The target is a DUF5680 domain-containing protein from the Patescibacteria group.

Target sequence: MELDALRQFILGASRATYASGDASIKERQPDNSTTIRFEQGEFRYHDNYFGGEPYGGREVVFHNDKPVWMMVYYGLVDAGVPKQDVYPFLMESLSQATLDMPYRGPADYRRGDYRYENLLEGDLDSFSGIEKIFRDKECIYEARYMGGLIDQ

Starting binder: GGFKDLSEEEKAEVIEKAREIIEKLENGEEIDVEEQAEVYAAITGDPDDKYWALAEAKLSKTNPEFKENMIKALKKFLAAQ

Here is the predicted structure of the unmutated complex.
Amino acid sequence: MELDALRQFILGASRATYASGDASIKERQPDNSTTIRFEQGEFRYHDNYFGGEPYGGREVVFHNDKPVWMMVYYGLVDAGVPKQDVYPFLMESLSQATLDMPYRGPADYRRGDYRYENLLEGDLDSFSGIEKIFRDKECIYEARYMGGLIDQ
Amino acid sequence: GGFKDLSEEEKAEVIEKAREIIEKLENGEEIDVEEQAEVYAAITGDPDDKYWALAEAKLSKTNPEFKENMIKALKKFLAAQ
């Protein structure tokens, strides 16, 4: 498996799911979780999560039906913050991801009074990070994530 | 939940609103984002999706990629009906 191909697929899957606006790919499960699937070439993506706010779940990438990579995550909006103000900016920020940082959103992104920050440690093989949204100087949203390669 | 559990009259109403939303998005006309989000959430059947559906609806008004993808998703839904 080529790591550059895996990296490209991870970015493509993110854009095909959260950055796409395509809700028709979501499948509600009997345990009240939601799954999202995406395939391209020899790669397959499976995301399963609970909730809309707060939310948490995990993504797994398969190469030729073997699990090769995963990421777990949990995110929430701070108490008292209007949630409808946060998630549009979060989605916009996630859509700005690039190949060099395909986990969640870019390191920094700004629009008006809102700033998205993503502090990544590690990379494809083993990583963790925290993303935050600020309105002016106030942190109004946070998610934590971690993951890496499986059976390599 | 979701579209398949709606009455036939409710299904017809969702289908008609989906067509109307597609036309408005293609023509650049104003859309009530809460109504757009309600139709979109009804298609998925996920009651936890309300904030994300609203985010998708709001972004479709200002981001060409989100707009194009929402139109595709609504058309795919209609083609399956």
């Amino acid at each position: 498996m080529e790591l550059d191909a895996l990296r490209q697929f991870i970015l493509g899957a993110s854009r095909a799911t959260y950055a796409s606006g395509d809700a028709s790919i979501k499948e509600r499960q009997p345990d009240n979780s939601t799954t999202i699937r995406f395939e391209q070439g020899e790669f397959r993506y499976h995301d399963n999560y609970f909730g809309g706010e707060p939310y948490g779940g995990r993504e797994v990438v398969f190469h030729n039906d073997k699990p090769v990579w995963m990421m777990v995550y949990y995110g929430l909006v701070d108490a008292g913050v209007p949630k409808q103000d946060v998630y549009p900016f979060l989605m916009e920020s996630l859509s700005q991801a690039t190949l060099d940082m395909p986990y969640r959103g870019p390191a920094d992104y700004r629009r008006g009074d809102y700033r998205y920050e993503n502090l990544l440690e590690g990379d494809l093989d083993s990583f963790s990070g925290i993303e935050k949204i600020f309105r002016d100087k106030e942190c109004i949203y946070e998610a934590r994530y971690m993951g890496g390669l499986i059976d390599q | 939940g979701g579209f398949k559990d709606l009455s036939e009259e409710e299904k017809a109403e969702v289908i008609e609103k989906a067509r109307e939303i597609i036309e408005k998005l293609e023509n650049g006309e104003e859309i009530d984002v809460e109504e757009q989000a309600e139709v979109y959430a009804a298609i998925t059947g996920d009651p936890d999706d309300k904030y994300w559906a609203l985010a998708e609806a709001k972004l479709s008004k200002t981001n060409p990629e989100f707009k194009e993808n929402m139109i595709k998703a609504l058309k795919k839904f209609l083609a399956a009906q």

All structures and binding effects here are computed, and none has been tested by experiment.

## Round 1

Is it worth mutating the binder from Y to R at position 51, L to A at 59 and E to D at 65? Probably not: predicted binding falls sharply, and the starting design remains the current lead.

In the binder's third helix, Y51 rests against target E53, K83 and Y87, and L59 against M91 and E92. E65 has no lasting contact. Losing hydrophobic surface may matter, but the variant cannot be placed reliably on the target.

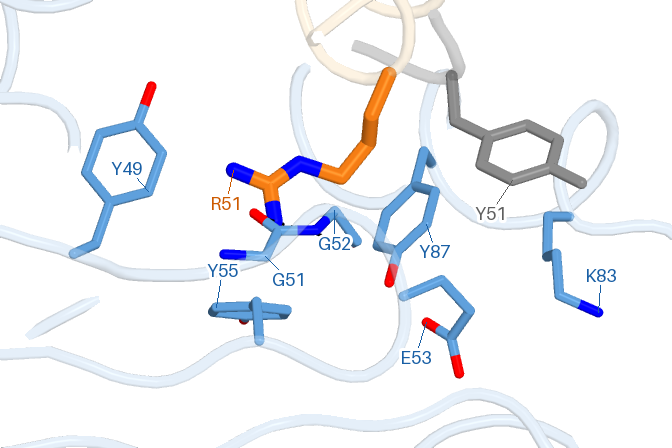
Y to R at 51 near target E53, K83 and Y87, with the old side chain gray, the new orange and target residues blue. Here and below, any dashes link polar atoms that lie close in one sampled model; some don't hold up in repeat predictions, and the text doesn't count them.

## Round 2

What happens to affinity with A to V at position 37, E to F at 56 and A to S at 73? Predicted affinity rises greatly, and all three mutations enter the current lead.

Binder F56 keeps the glutamate's contacts with target G21 and M91 and adds D22, plausibly sparing that acid a like-charged neighbor. In the fourth helix, S73 adds hydrogen bonds to target D22 and S24, while V37 stays off the interface. Salt bridges also form from binder K76 to D22 and binder D48 to R28. No single mutation can claim the gain.

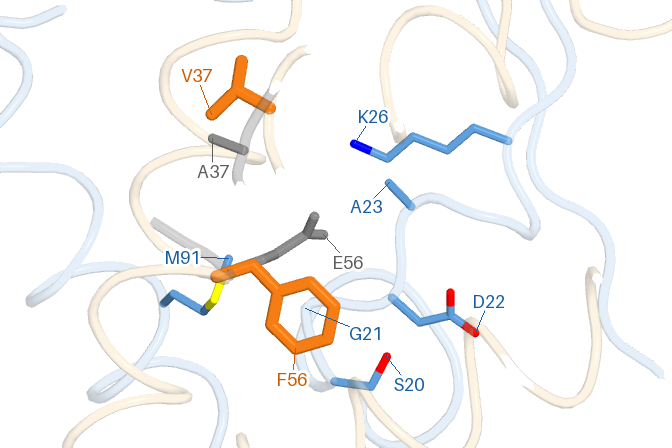
E to F at 56 and A to V at 37, with target G21, D22 and M91.

## Round 3

Do F to V at position 56 and K to F at 58 make a gain, a loss or neither? A large predicted loss.

The smaller V56 still touches target G21 and M91 but misses D22. F58 lies against target P88 but cannot make lysine's hydrogen bond to the Q84 backbone. Either change could be responsible.

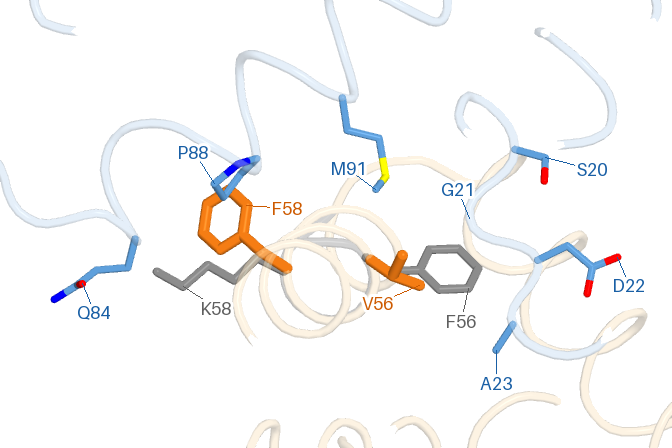
F to V at 56 and K to F at 58, with target D22, Q84, P88 and M91.

## Round 4

With D to E at position 46 and L to V at 59, does the variant bind about as well as the current lead? No, it is predicted to bind worse.

Binder D46, in a loop, forms a salt bridge with target R28 and a hydrogen bond with T34. The longer E46 only grazes R28, and binder D48 loses its bridge too. V59 keeps target P88 but misses M91 and E92. Both sites appear sensitive to length.

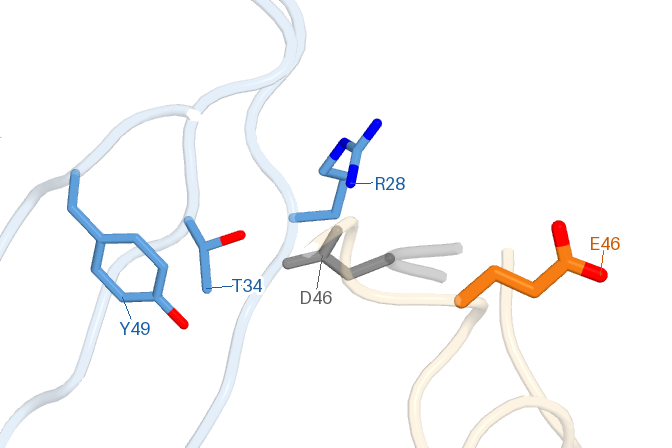
D to E at 46, with target R28, T34 and Y49.

## Round 5

What is the verdict on Y to V at position 51? Unfavorable: modeled binding weakens.

Valine still meets target K83 and Y87 but falls short of E53, and the bridge from binder D48 to target R28 disappears. A small branched side chain probably covers this surface less well than tyrosine.

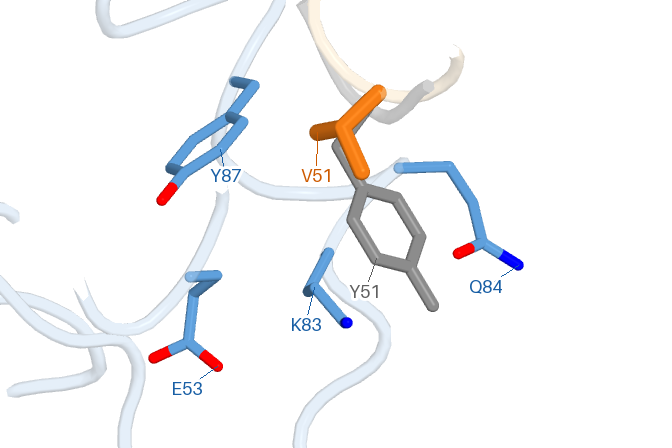
Y to V at 51, with target E53, K83 and Y87.

## Round 6

How should affinity change with Y to P at position 40, T to S at 44 and D to N at 46? A decrease is expected.

In the binder's second helix, Y40 covers target A23 and S24, whereas P40 hardly reaches A23 and may distort the helix. S44 keeps target K26 but loses A23. N46 replaces the R28 salt bridge with a hydrogen bond and keeps T34. This round cannot separate their effects.

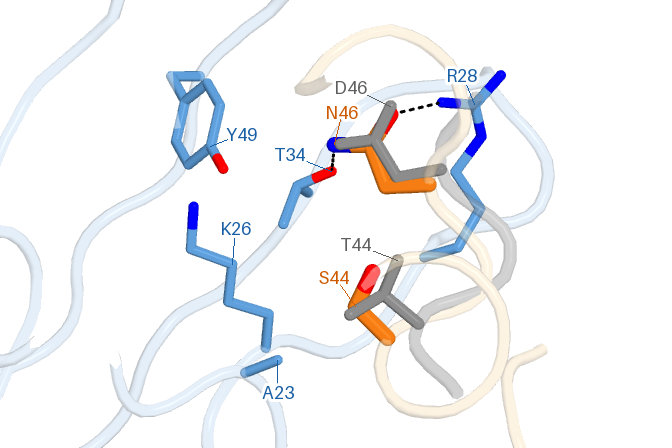
D to N at 46 and T to S at 44, with target A23, K26, R28 and T34.

## Round 7

Is D to N at position 46 worth making alone? Probably, yes: a gain is predicted, and N46 joins the current lead.

The amide hydrogen-bonds to target R28 and T34, and binder D49 gains a hydrogen bond to target Y49. With binder D48 already pairing with R28, a neutral residue may ease repulsion within this acidic loop. Round 6's loss therefore seems to involve its other mutations.

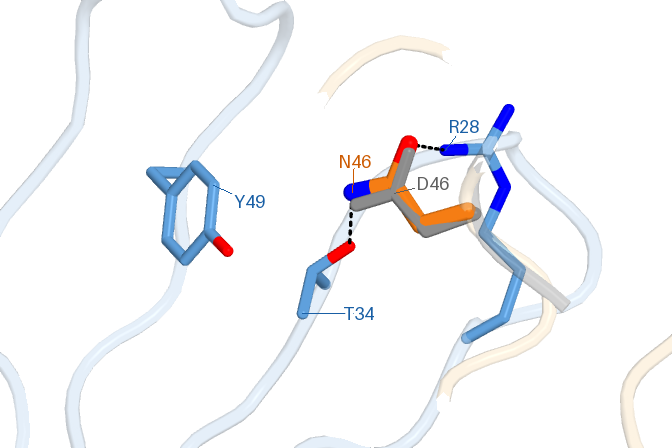
D to N at 46, with target R28, T34 and Y49.

## Round 8

What happens to affinity with Y to F at position 51? It falls in the prediction.

The ring stays against target K83 and Y87, but contact with E53 is lost, as with valine. Only the hydroxyl is removed, so tyrosine's polar tip seems useful beside these charged residues, although no hydrogen bond is seen.

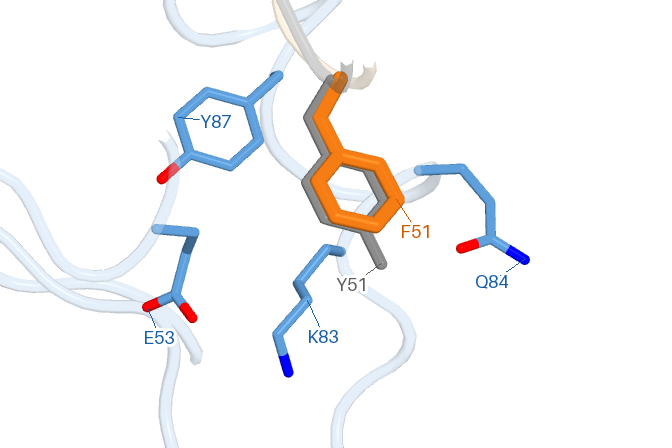
Y to F at 51, with target E53, K83 and Y87.

## Round 9

Are D to K at position 48 and F to V at 56 a gain, a loss or neutral? A predicted loss.

Reversing the charge at 48 removes the salt bridge to target R28, leaving lysine brushing G52 and E53. V56 retains target G21 and M91, but binder W52 leaves Y87, L90 and L94 for G21 and D22. Both the lost charge pair and the shifted tryptophan could contribute.

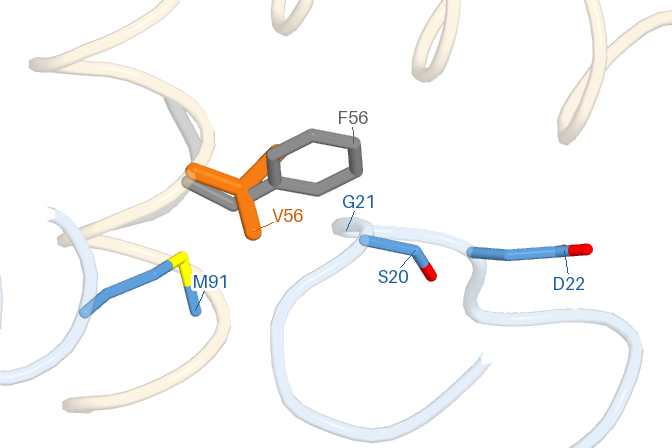
F to V at 56, with target G21, D22 and M91.

## Round 10

Is binding about the same with I to L at position 43, F to L at 56 and L to P at 59? No, it is predicted to be far weaker.

In the current lead, I43 touches target A23, F56 meets G21 and M91, and L59 meets M91 and E92. The variant yields no trustworthy complex. Proline, lacking a backbone NH, may disrupt the third helix, but it is not tested alone.

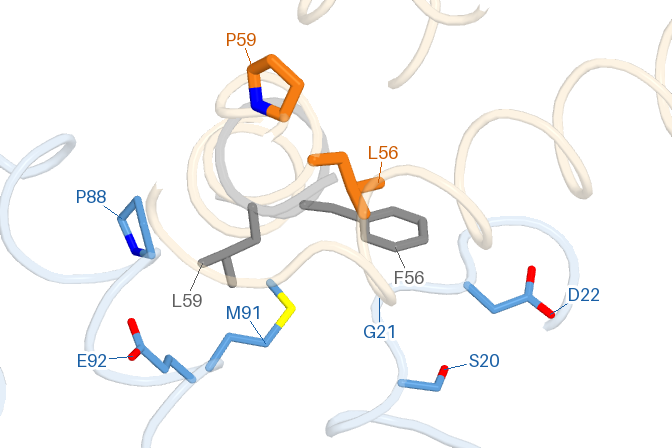
F to L at 56 and L to P at 59, with target G21, M91 and E92.

## Round 11

What is the verdict on T to H at position 44, K to L at 76 and F to H at 77? Strongly unfavorable for predicted binding.

H44 touches target S24 instead of A23 and K26. Uncharged L76 gives up the salt bridge to target D22, and H77 loses a faint contact with S24. Binder N46 also loses its bond to T34, suggesting that the disturbance spreads.

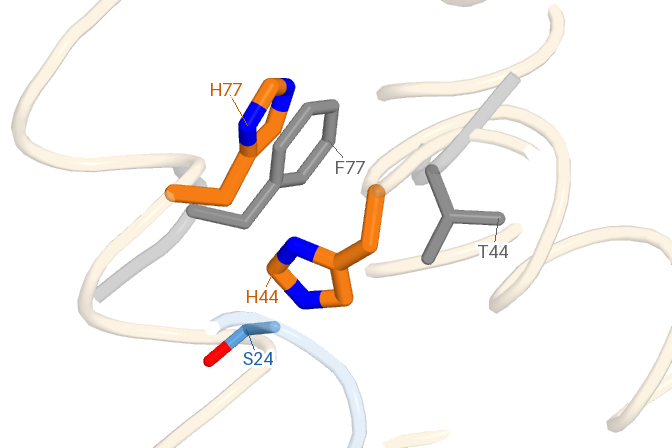
T to H at 44 and F to H at 77 near target S24, with the old binder overlaid on the new pose.

## Round 12

What affinity change is expected from F to S at position 56? A decrease.

Serine still touches target G21 and M91 and even hydrogen-bonds to the G21 backbone, but binder K76 loses its bridge to D22. The new bond apparently cannot replace a large ring against methionine.

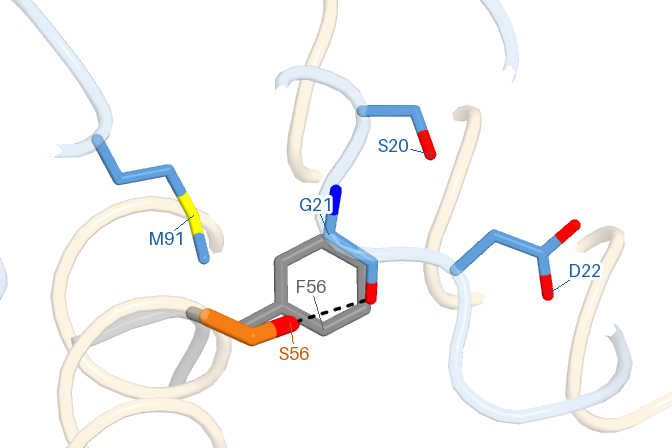
F to S at 56, with target G21, D22 and M91.

## Round 13

Are N to R at position 46, L to I at 59 and F to Y at 66 worth making? Probably not: computed binding drops steeply.

R46 keeps target T34 but loses R28, perhaps through charge repulsion. I59 preserves leucine's contacts. In the fourth helix, Y66 bonds to the target's A19 backbone and keeps M91 and S95, but loses S20 and E92. Binder K76's salt bridge also goes, and the blame cannot be divided.

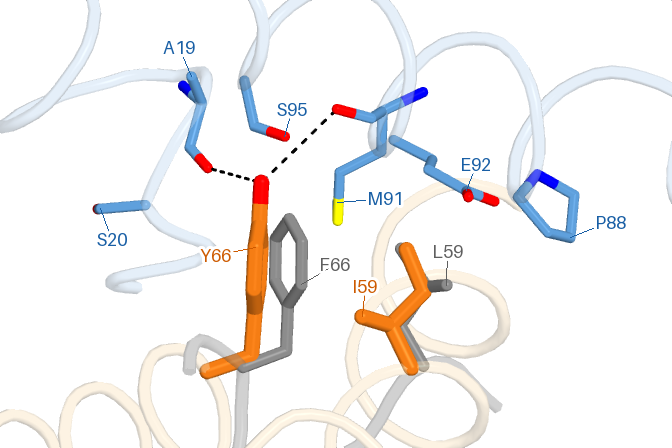
F to Y at 66 and L to I at 59, with target A19, M91, E92 and S95.

## Round 14

What happens to affinity with F to V at position 66 and K to Q at 76? Predicted affinity falls a long way.

Binder F66 spans target S20, M91, E92 and S95, whereas valine only skims A19 and S20. Q76 trades the D22 salt bridge for a hydrogen bond to target S24. Lost packing and lost charge may both count.

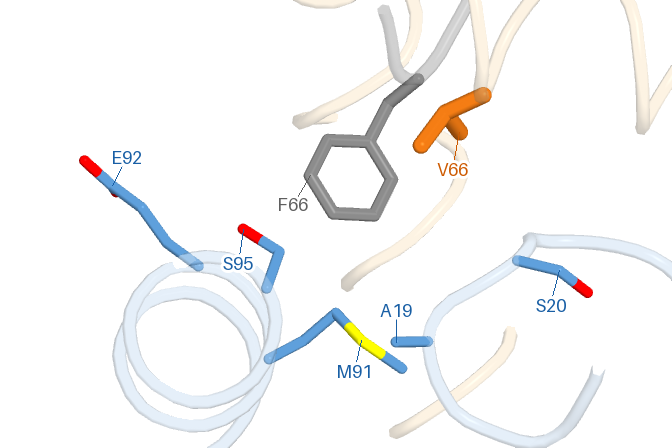
F to V at 66, with target A19, S20, M91 and S95.

## Round 15

Do N to W at position 46, L to W at 59 and N to T at 69 give a gain, a loss or neither? A large predicted loss.

The mutations replace N46's bonds to target R28 and T34, L59's fit against M91 and E92, and N69's bond to the S20 backbone. The tryptophans may be too bulky, but no dependable binding arrangement emerges to check this.

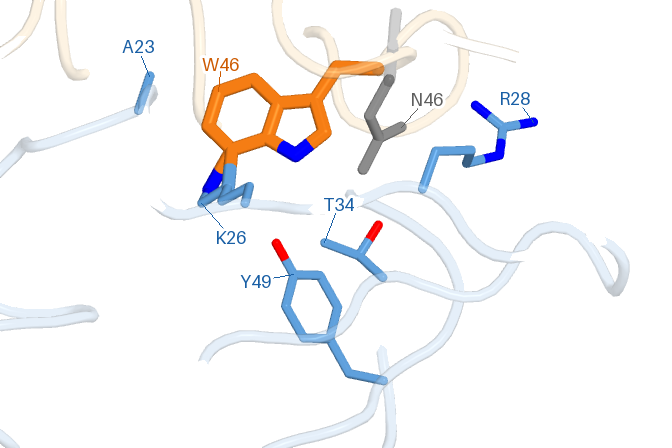
N to W at 46, with target R28, T34 and Y49.

## Round 16

With T to S at position 44 and K to Y at 50, does the variant bind about as well as the current lead? No, it is predicted to bind better, and both mutations are kept.

S44 retains target K26 and releases A23, while position 50 makes no steady contact before or after. Binder I43 gains target S24, and N46 gains a hydrogen bond to target Y49. A smaller residue at 44 may let its neighbors settle closer, but the contacts do not reveal which mutation helps.

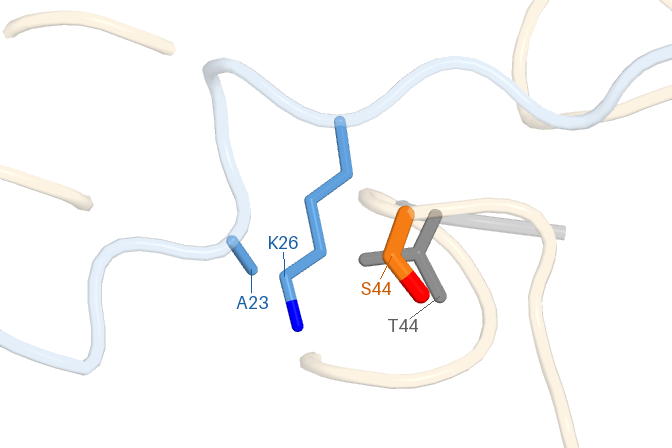
T to S at 44, with target A23 and K26.

## What the target wants

The best design is round 16's, carrying V37, S44, N46, Y50, F56 and S73, and it is predicted to bind far better than the start.

Final binder: GGFKDLSEEEKAEVIEKAREIIEKLENGEEIDVEEQVEVYAAISGNPDDYYWALAFAKLSKTNPEFKENMIKSLKKFLAAQ

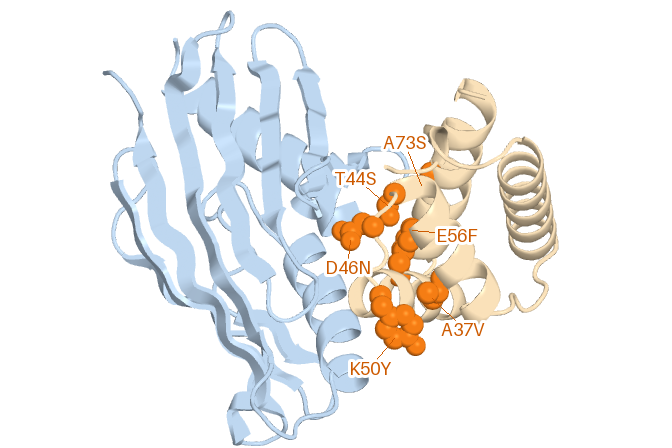
The final complex, with the target pale blue, the binder pale orange and changed side chains as orange spheres.

Along the target's helical surface from K83 to S95, the predictions favor large aromatic and hydrophobic side chains: binder Y51, W52, F56, L59 and F66, most of them meeting M91. Single mutations support phenylalanine over serine at 56, and tyrosine over valine or phenylalanine at 51, although the final model no longer shows Y51 touching E53.

Around target K26, R28, T34 and Y49, they favor a neutral amide at binder position 46, with acidic D48 and D49 pairing with R28 and K26. At the target stretch from S20 to S24, binder Y40 and I43 supply packing, N69 and S73 supply hydrogen bonds, and K76 pairs with D22.

The predictions argue against shrinking the large hydrophobic residues, putting proline in the contacting helices, placing positive charge near R28 or removing it from 76, though most of these warnings come from combined mutations.